# Side-chain changes in a minibinder for a TerB family protein

The starting design was a helical minibinder of 79 residues, modelled with its first and fifth helices against a mostly helical face of its target, a TerB family tellurite resistance protein from Bacteroidota.

Target sequence: MNTAYQDLYTGLGYLFYSVAASDGRIPKAETGRLKELIERHWLPYENSRDEFGTDAAYYIDIIFDYAVDQELPAEDAYSNFLEVHAEHKALFDDDLKRLVERTASGIAEAMAGVNKSERAVLNRLHRFLRQ

Starting binder: SKALTRFKILIARLADEAVKAGMSFDEFMDWLKEEYPEDYEEVIALGDEFIKQVKDVFNVIKKYGESEESKKAIVKFIR

This is the structural model for those sequences.
């Protein structure tokens, strides 16, 4: 079982929520569209060896929905991502980092364009992943 | 609470594995005890109400597979 990648995917759920919620609460009508965007990026991407068919998008979706349900402050969700990254830093190769940034940018664009708050989170993420 | 949320996510993942392997709930619990003894002991330590919550989410996953229904049940379980 590859629990490290599954743990990583839960961290990405928190991260993507934090981008979407950076400007305040996510409108409920937007969550389906945002999850479809996430699924488009992450269904083709599988570094997890889940012999029972669970994939990255499934757990990213679950954590995204959990964060929406709990109305987590965006900064708390970002902090949860940082904790997961710290535990699994070695798994964040260049391909994964690029996919993460592409997905985060896509979410910000889907939220009626990239505003100041979303740009700040995206810049913070970009600097963080480059180090 | 964050530690409990992460533990519940782990249990939901293991329930998914057990369902895909064709296990009943009792077989899932026996499997946890044998293959994941520390996690099994944590489930038992959390008590009978938690075990009932695990059984409830297991049954939804067993009925609906990887589905919107199962995602909703897992979200409810982990909050």
């Amino acid at each position: 079982m590859n629990t490290a990648y599954q743990d990583l995917y839960t961290g990405l759920g928190y991260l993507f929520y934090s981008v979407a919620a950076s400007d305040g609460r996510i409108p409920k009508a937007e969550t389906g569209r945002l999850k479809e965007l996430i699924e488009r990026h992450w269904l083709p991407y599988e570094n997890s060896r889940d012999e029972f068919g669970t994939d990255a998008a499934y757990y990213i979706d679950i954590i995204f929905d959990y964060a929406v349900d709990q109305e987590l402050p965006a900064e708390d969700a970002y902090s949860n991502f940082l904790e997961v990254h710290a535990e699994h830093k070695a798994l964040f190769d260049d391909d994964l980092k690029r996919l993460v940034e592409r997905t985060a940018s896509g979410i910000a664009e889907a939220m009626a364009g990239v505003n100041k708050s979303e740009r700040a989170v995206l810049n913070r993420l970009h600097r963080f992943l480059r180090q | 609470s964050k530690a409990l949320t992460r533990f519940k996510i782990l249990i939901a993942r293991l329930a998914d594995e057990a369902v895909k392997a064709g296990m009943s709930f009792d077989e899932f619990m026996d499997w946890l005890k044998e293959e994941y003894p520390e996690d099994y002991e944590e489930v038992i330590a959390l008590g009978d109400e938690f075990i009932k919550q695990v059984k409830d989410v297991f049954n939804v996953i067993k009925k609906y597979g990887e589905s919107e229904e199962s995602k909703k049940a897992i979200v409810k379980f982990i909050r």

Binder helix 1 ran from the target's N80 and E83 past I63 and Y59 to the loop around F52. Helix 5 covered the target's Y58, I62 and Y66, with salt bridges at either end. All structures and outcomes here were computed, so each verdict reflects a prediction and no laboratory measurement.

## 1. Position 71

The first variant changed K to E at position 71 in helix 5. The lysine had formed salt bridges with the target's E39 and D61 and rested against Y58 and I62. Compared with the starting design, the change was predicted to reduce affinity greatly. No reliable binding arrangement emerged, plausibly because a negative charge now faced two acidic residues.

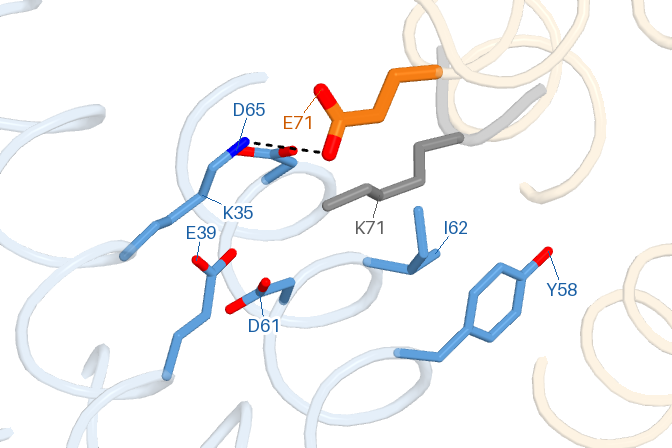
K to E at position 71, with the old side chain gray, the new one orange, and target residues including E39, Y58 and D61 blue. In every panel, a dashed line is a polar contact in that particular model; the discussion ignores those that don't recur across predictions.

## 2. Position 78

Further along helix 5, I to Q at position 78 replaced a side chain lying against the target's Y66. This mutant was expected to bind far less avidly than the starting design. It could not be placed with confidence, suggesting that a polar amide was a poor cover for the aromatic ring.

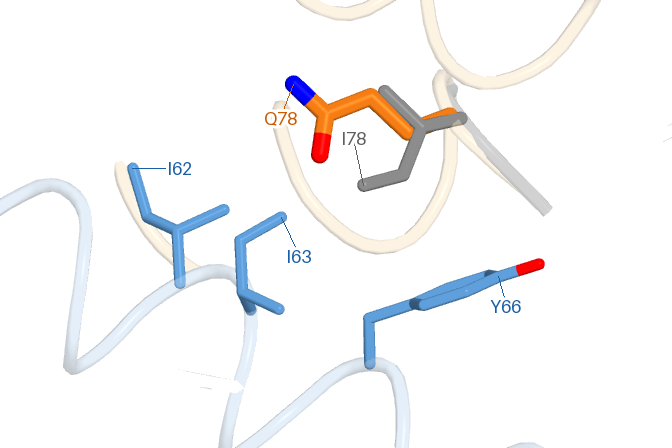
I to Q at position 78, overlaid on the earlier design's pose, with target I62, I63 and Y66.

## 3. Position 78

Changing I to V at position 78 shortened the same partner of target Y66 by one carbon. Per the model, this probably lowered affinity sharply, and the complex became uncertain. Valine is also hydrophobic and branched, so reach seemed to matter as well as chemistry.

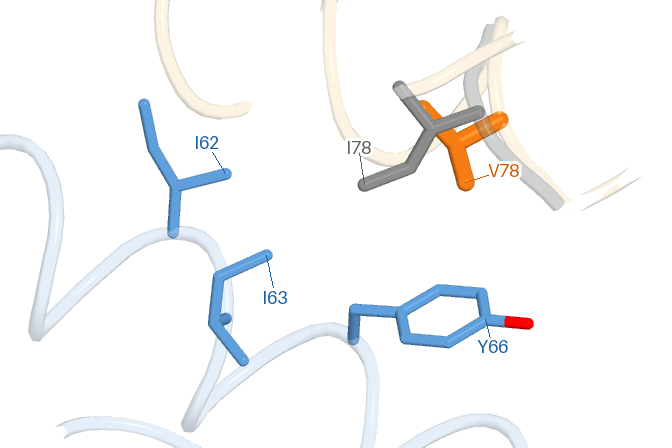
I to V at position 78, with target I62, I63 and Y66.

## 4. Positions 2, 9, 66 and 71

This variant combined K to R at position 2, I to F at position 9, E to D at position 66 and K to R at position 71. In helix 1, K2 had engaged target N80 and E83, and I9 had touched target I63. Loop residue E66 had lain against target Y58, and K71 had bridged to target E39 and D61.

In the prediction, the variant seemed to bind less strongly than the starting design. R2 kept its partners and F9 reached more of the target, but R71 exchanged its salt bridges for one with target D65 and approached the positive K35. D66 sat near target D55. Those like charges may have outweighed the added packing, although no change was isolated.

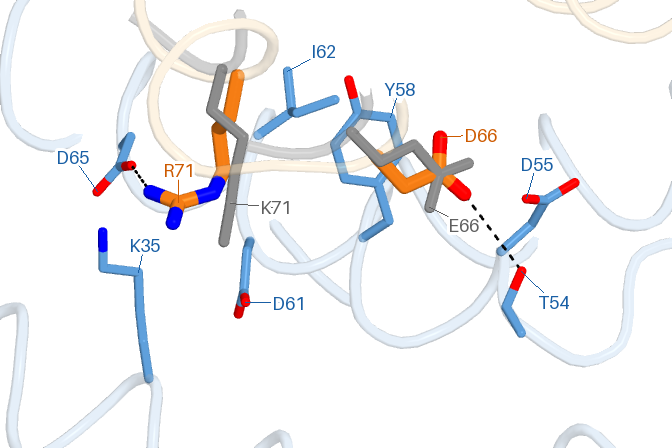
K to R at position 71 and E to D at position 66, with target K35, D55, D61 and D65.

## 5. Position 16

In helix 1, D to I at position 16 removed a hydrogen bond to the target's Y59. Placed in the starting design, the change appeared favorable to predicted binding. The isoleucine settled against target Y58 and Y59, while binder E17 took over the hydrogen bond. The two rings probably suited a hydrophobic neighbor better than a charged one. This variant became the best design so far.

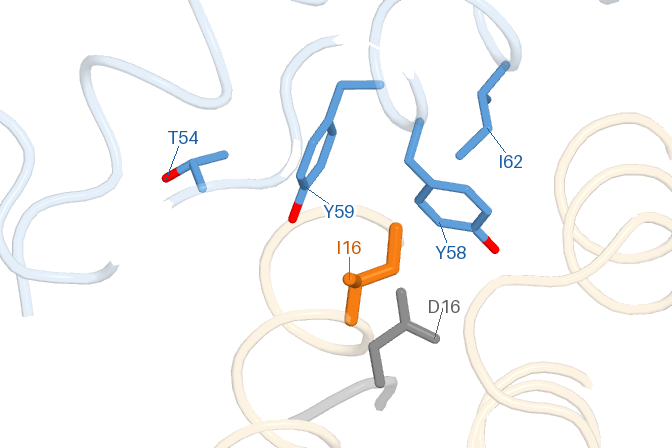
D to I at position 16, with target T54, Y58, Y59 and I62.

## 6. Positions 6, 66, 68 and 71

The changes were R to H at position 6, E to L at position 66, E to Y at position 68 and K to H at position 71. R6, E68 and K71 had formed salt bridges with target E83, K35 and D61 respectively, and E66 had touched target D55 and Y58. The combination was expected to weaken the complex severely. It gave no dependable binding geometry, perhaps because several charge pairs disappeared together.

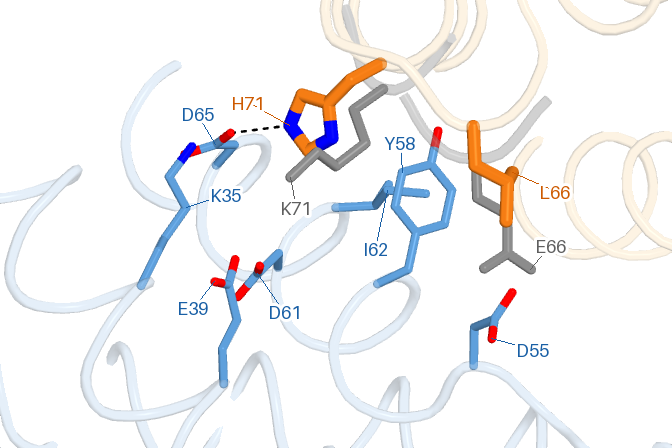
K to H at position 71 and E to L at position 66, with target D55, Y58 and D61.

## 7. Position 78

Next came I to P at position 78, at the contact with target Y66. Compared with the best design so far, it was predicted to reduce affinity greatly. The binder's placement was unresolved. Proline lacks the backbone hydrogen used in helical bonding and may have distorted the end of helix 5 while also removing the isoleucine's packing.

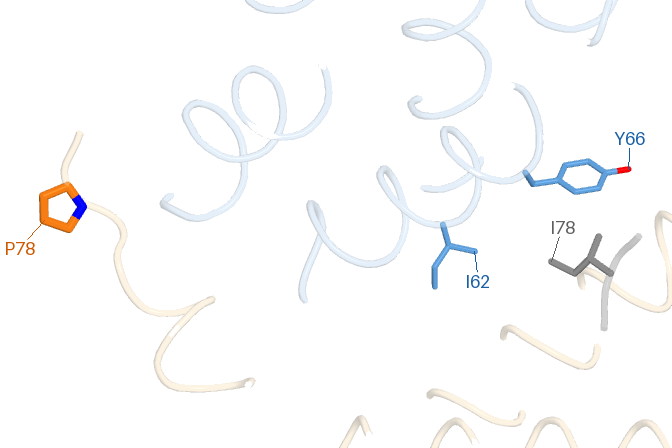
I to P at position 78, overlaid on the earlier design's pose, with target I62 and Y66.

## 8. Position 79

At the binder's tail, R to Y at position 79 replaced the salt-bridge partner of target D69. The mutant was expected to bind far less avidly than the best design so far. The tyrosine touched target D69 and Q70 and hydrogen-bonded to the D69 backbone, while binder E68 lost its bridge to target K35. The new contacts apparently could not substitute for charge pairing.

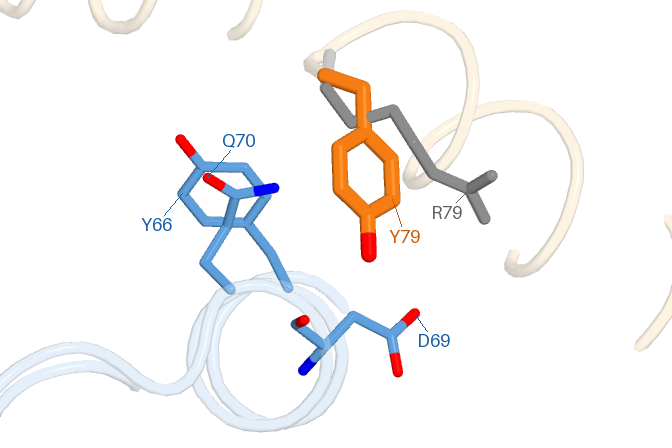
R to Y at position 79, with target Y66, D69 and Q70.

## 9. Positions 6, 68, 71 and 79

This variant carried R to L at position 6, E to G at position 68, K to Y at position 71 and R to T at position 79. The old residues had paired with target E83, K35, D61 and D69 respectively. Per the model, the set probably lowered affinity a great deal. No trustworthy complex resulted. Lost salt bridges and a flexible glycine in helix 5 could both have contributed.

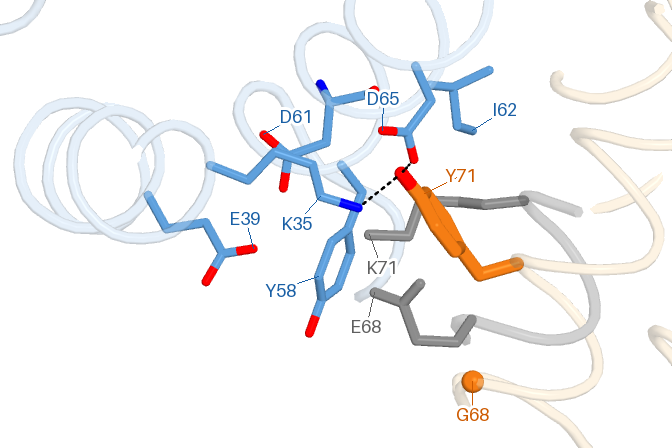
K to Y at position 71 and E to G at position 68, with target K35, Y58, D61 and D65.

## 10. Position 66

Changing E to R at position 66 reversed the charge of a loop residue that had touched target Y58 and the acidic D55. The modelled variant seemed to bind more strongly than the best design so far. The arginine kept the Y58 contact and formed salt bridges with target E46 and D55, probably turning repulsion into attraction. It was carried forward alongside I16.

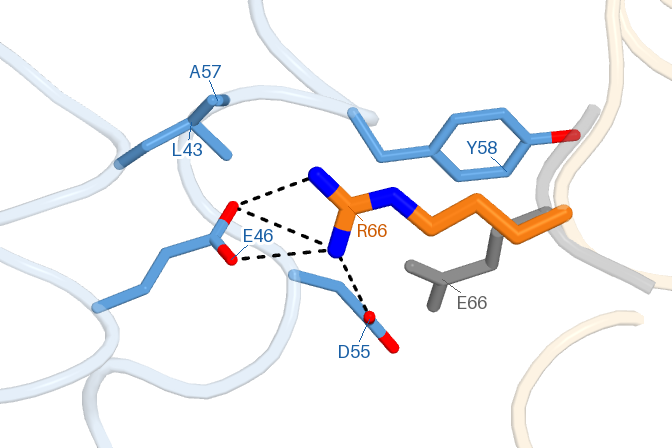
E to R at position 66, with target E46, D55 and Y58.

## 11. Positions 13, 35, 53 and 66

Here R to F at position 13 came with E to N at position 35, Q to E at position 53 and R to E at position 66. In helix 1, R13 had bridged to target D7, hydrogen-bonded to the T3 backbone and touched T10 and Y59. R66 had paired with target E46 and D55, while positions 35 and 53 had no consistent target contact.

Together the changes appeared favorable to predicted binding. F13 nestled against target Q6, Y59, I62 and I63, with a backbone hydrogen bond to Y59, and binder L10 and W31 gained contacts with target T3 and F52 respectively. E66 again faced the like charge of target D55. Aromatic packing was a plausible source of the gain, but was not tested alone. All four changes entered the best design so far.

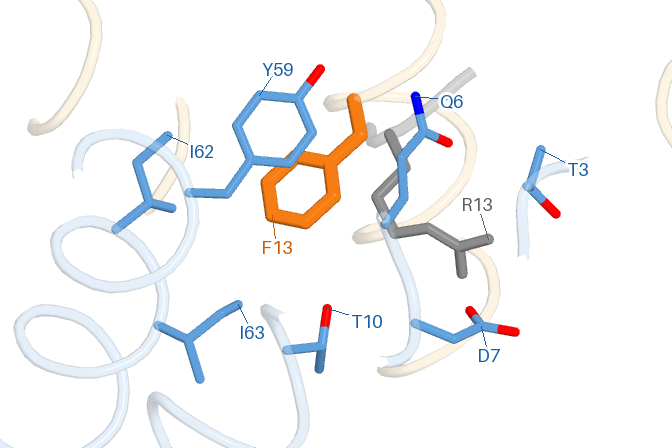
R to F at position 13, with target Q6, D7, Y59, I62 and I63.

## 12. Positions 17, 59, 71 and 75

The changes were E to L at position 17, N to D at position 59, K to R at position 71 and V to I at position 75. E17 had touched target F52 and hydrogen-bonded to Y59, and K71 had bridged to target D61. V75 had lain against target D65, Y66 and D69, while binder N59 had no stable partner on the target.

The set was expected to weaken the complex. R71 added a bridge to target D65 and I75 kept the same neighbors, but L17 touched only target M1. Hydrogen bonds to target Y58 and Y59 and packing against F52 were lost, which may explain the decline.

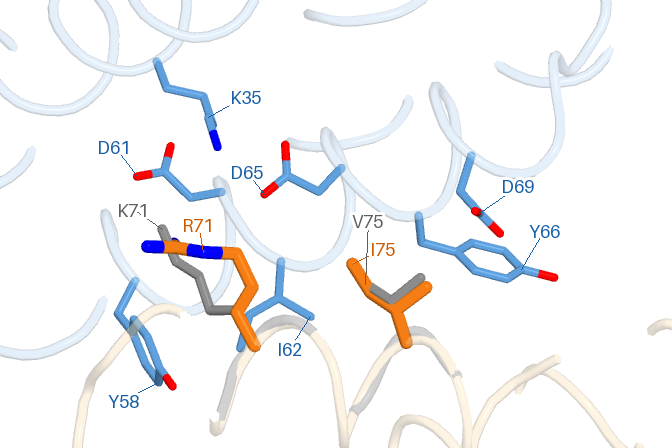
K to R at position 71 and V to I at position 75, with target D61, D65, Y66 and D69.

## 13. Positions 16, 17, 63 and 66

This variant joined I to F at position 16, E to A at position 17, K to D at position 63 and E to F at position 66. I16, E17 and E66 had lined the target's Y58 and Y59, whereas K63 in helix 4 had made no lasting contact.

Compared with the best design so far, the combination was predicted to reduce affinity. Both phenylalanines kept the tyrosine contacts, and A17 still touched target F52 but could not hydrogen-bond to Y59. That loss, shared with variant 12, was one possible cause.

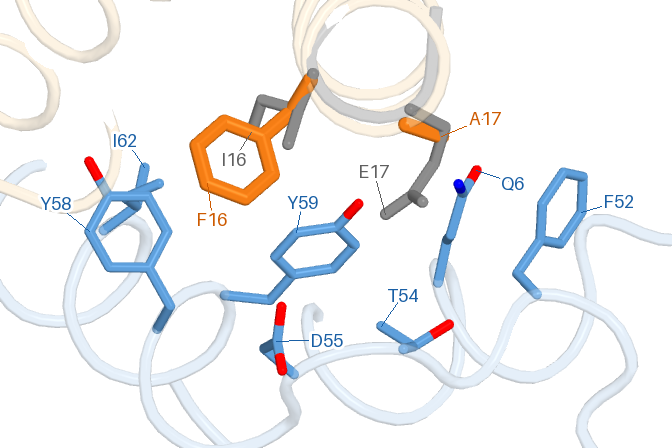
I to F at position 16 and E to A at position 17, with target F52, Y58 and Y59.

## 14. Position 9

In helix 1, I to W at position 9 enlarged a side chain that had touched target T10 and I63. The mutant was expected to bind far less avidly than the best design so far. The tryptophan lay against target I62, I63 and Y66, and binder S67 lost its backbone hydrogen bond to target Y58. The large ring may have crowded a surface also used by helix 5.

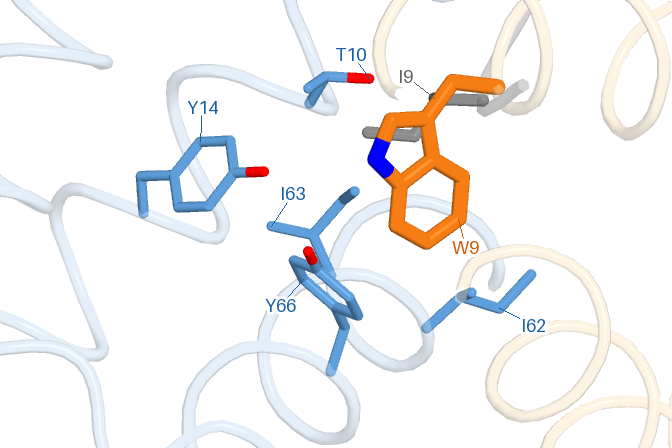
I to W at position 9, with target T10, I62, I63 and Y66.

## 15. Position 6

Changing R to E at position 6 reversed a helix 1 charge that had paired with target D7 and E87. Per the model, this probably left affinity about the same. The glutamate lost both bridges and sat near target E83, so the contacts did not explain the tolerance. The change was not kept.

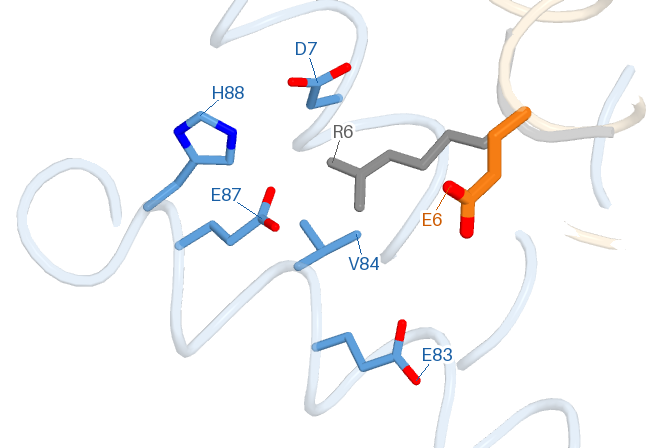
R to E at position 6, with target D7, E83 and E87.

## 16. Position 70

In helix 5, S to Y at position 70 replaced a small residue that had only grazed target Y58. Placed in the best design so far, it appeared unfavorable to predicted binding. The new ring rested against Y58, but binder I16 and S67 both lost their contacts with that residue, suggesting that it displaced more useful partners.

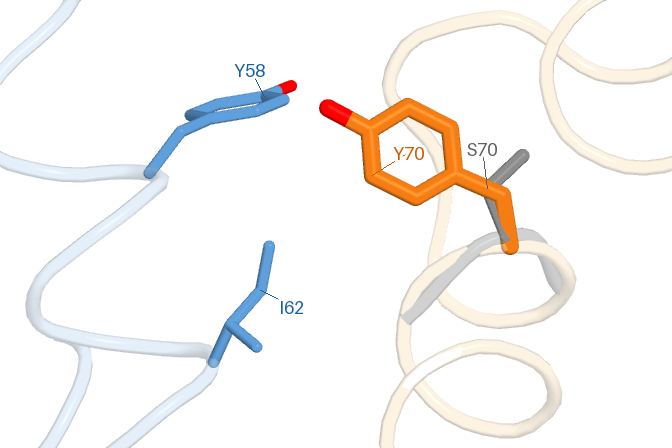
S to Y at position 70, with target Y58 and I62.

## 17. Position 78

The change of I to Q at position 78 was repeated in the best design so far, where the isoleucine still touched target Y66. It was expected to weaken the complex. This time the glutamine held the contact, although binder Y36 lost its hydrogen bond to the target's M1 backbone. The penalty was smaller than in variant 2, perhaps because the improved interface cushioned a poor polar match.

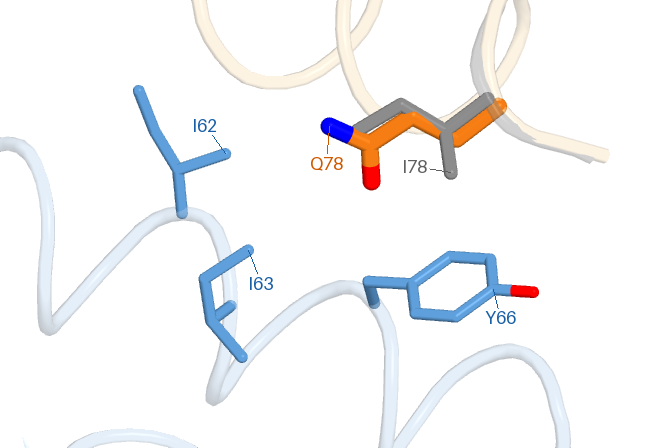
I to Q at position 78, with target I62, I63 and Y66.

## The best design and what the target favored

Variant 11 was the best overall, with predicted binding far better than that of the starting design. It differed from the start by F13, I16, N35 and E53.

Final binder: SKALTRFKILIAFLAIEAVKAGMSFDEFMDWLKENYPEDYEEVIALGDEFIKEVKDVFNVIKKYGESEESKKAIVKFIR

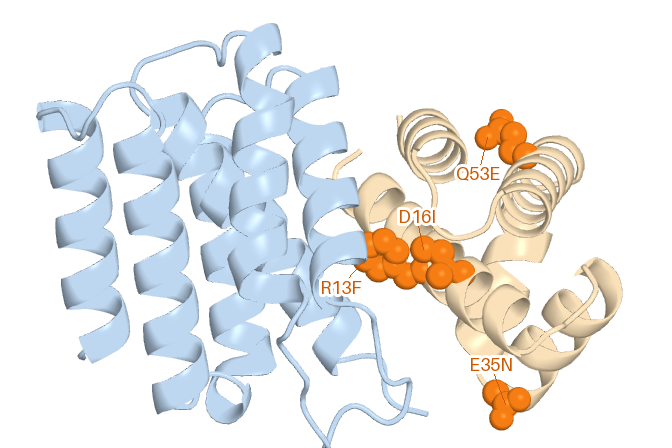
The final complex, with the target pale blue, the binder pale orange and side chains that differ from the start as orange spheres.

The predictions favored well-fitted hydrophobic side chains over the target's Y58, Y59, I62, I63 and Y66. The clearest evidence was for isoleucine at binder positions 16 and 78. Phenylalanine at 13 and a hydrogen-bonding glutamate at 17 were supported only by combined changes.

Around that patch, the predictions favored positive binder residues facing target acids: lysine at 71 for D61 and arginine at 79 for D69. Arginine at 66 helped as a single change but was never tested with F13, while position 6 tolerated a charge reversal.

The computed results argued against valine, glutamine or proline at binder position 78, glutamate at 71 and tyrosine at 79. They also disfavored tryptophan at 9 and tyrosine at 70, where added bulk made new contacts at the expense of existing ones.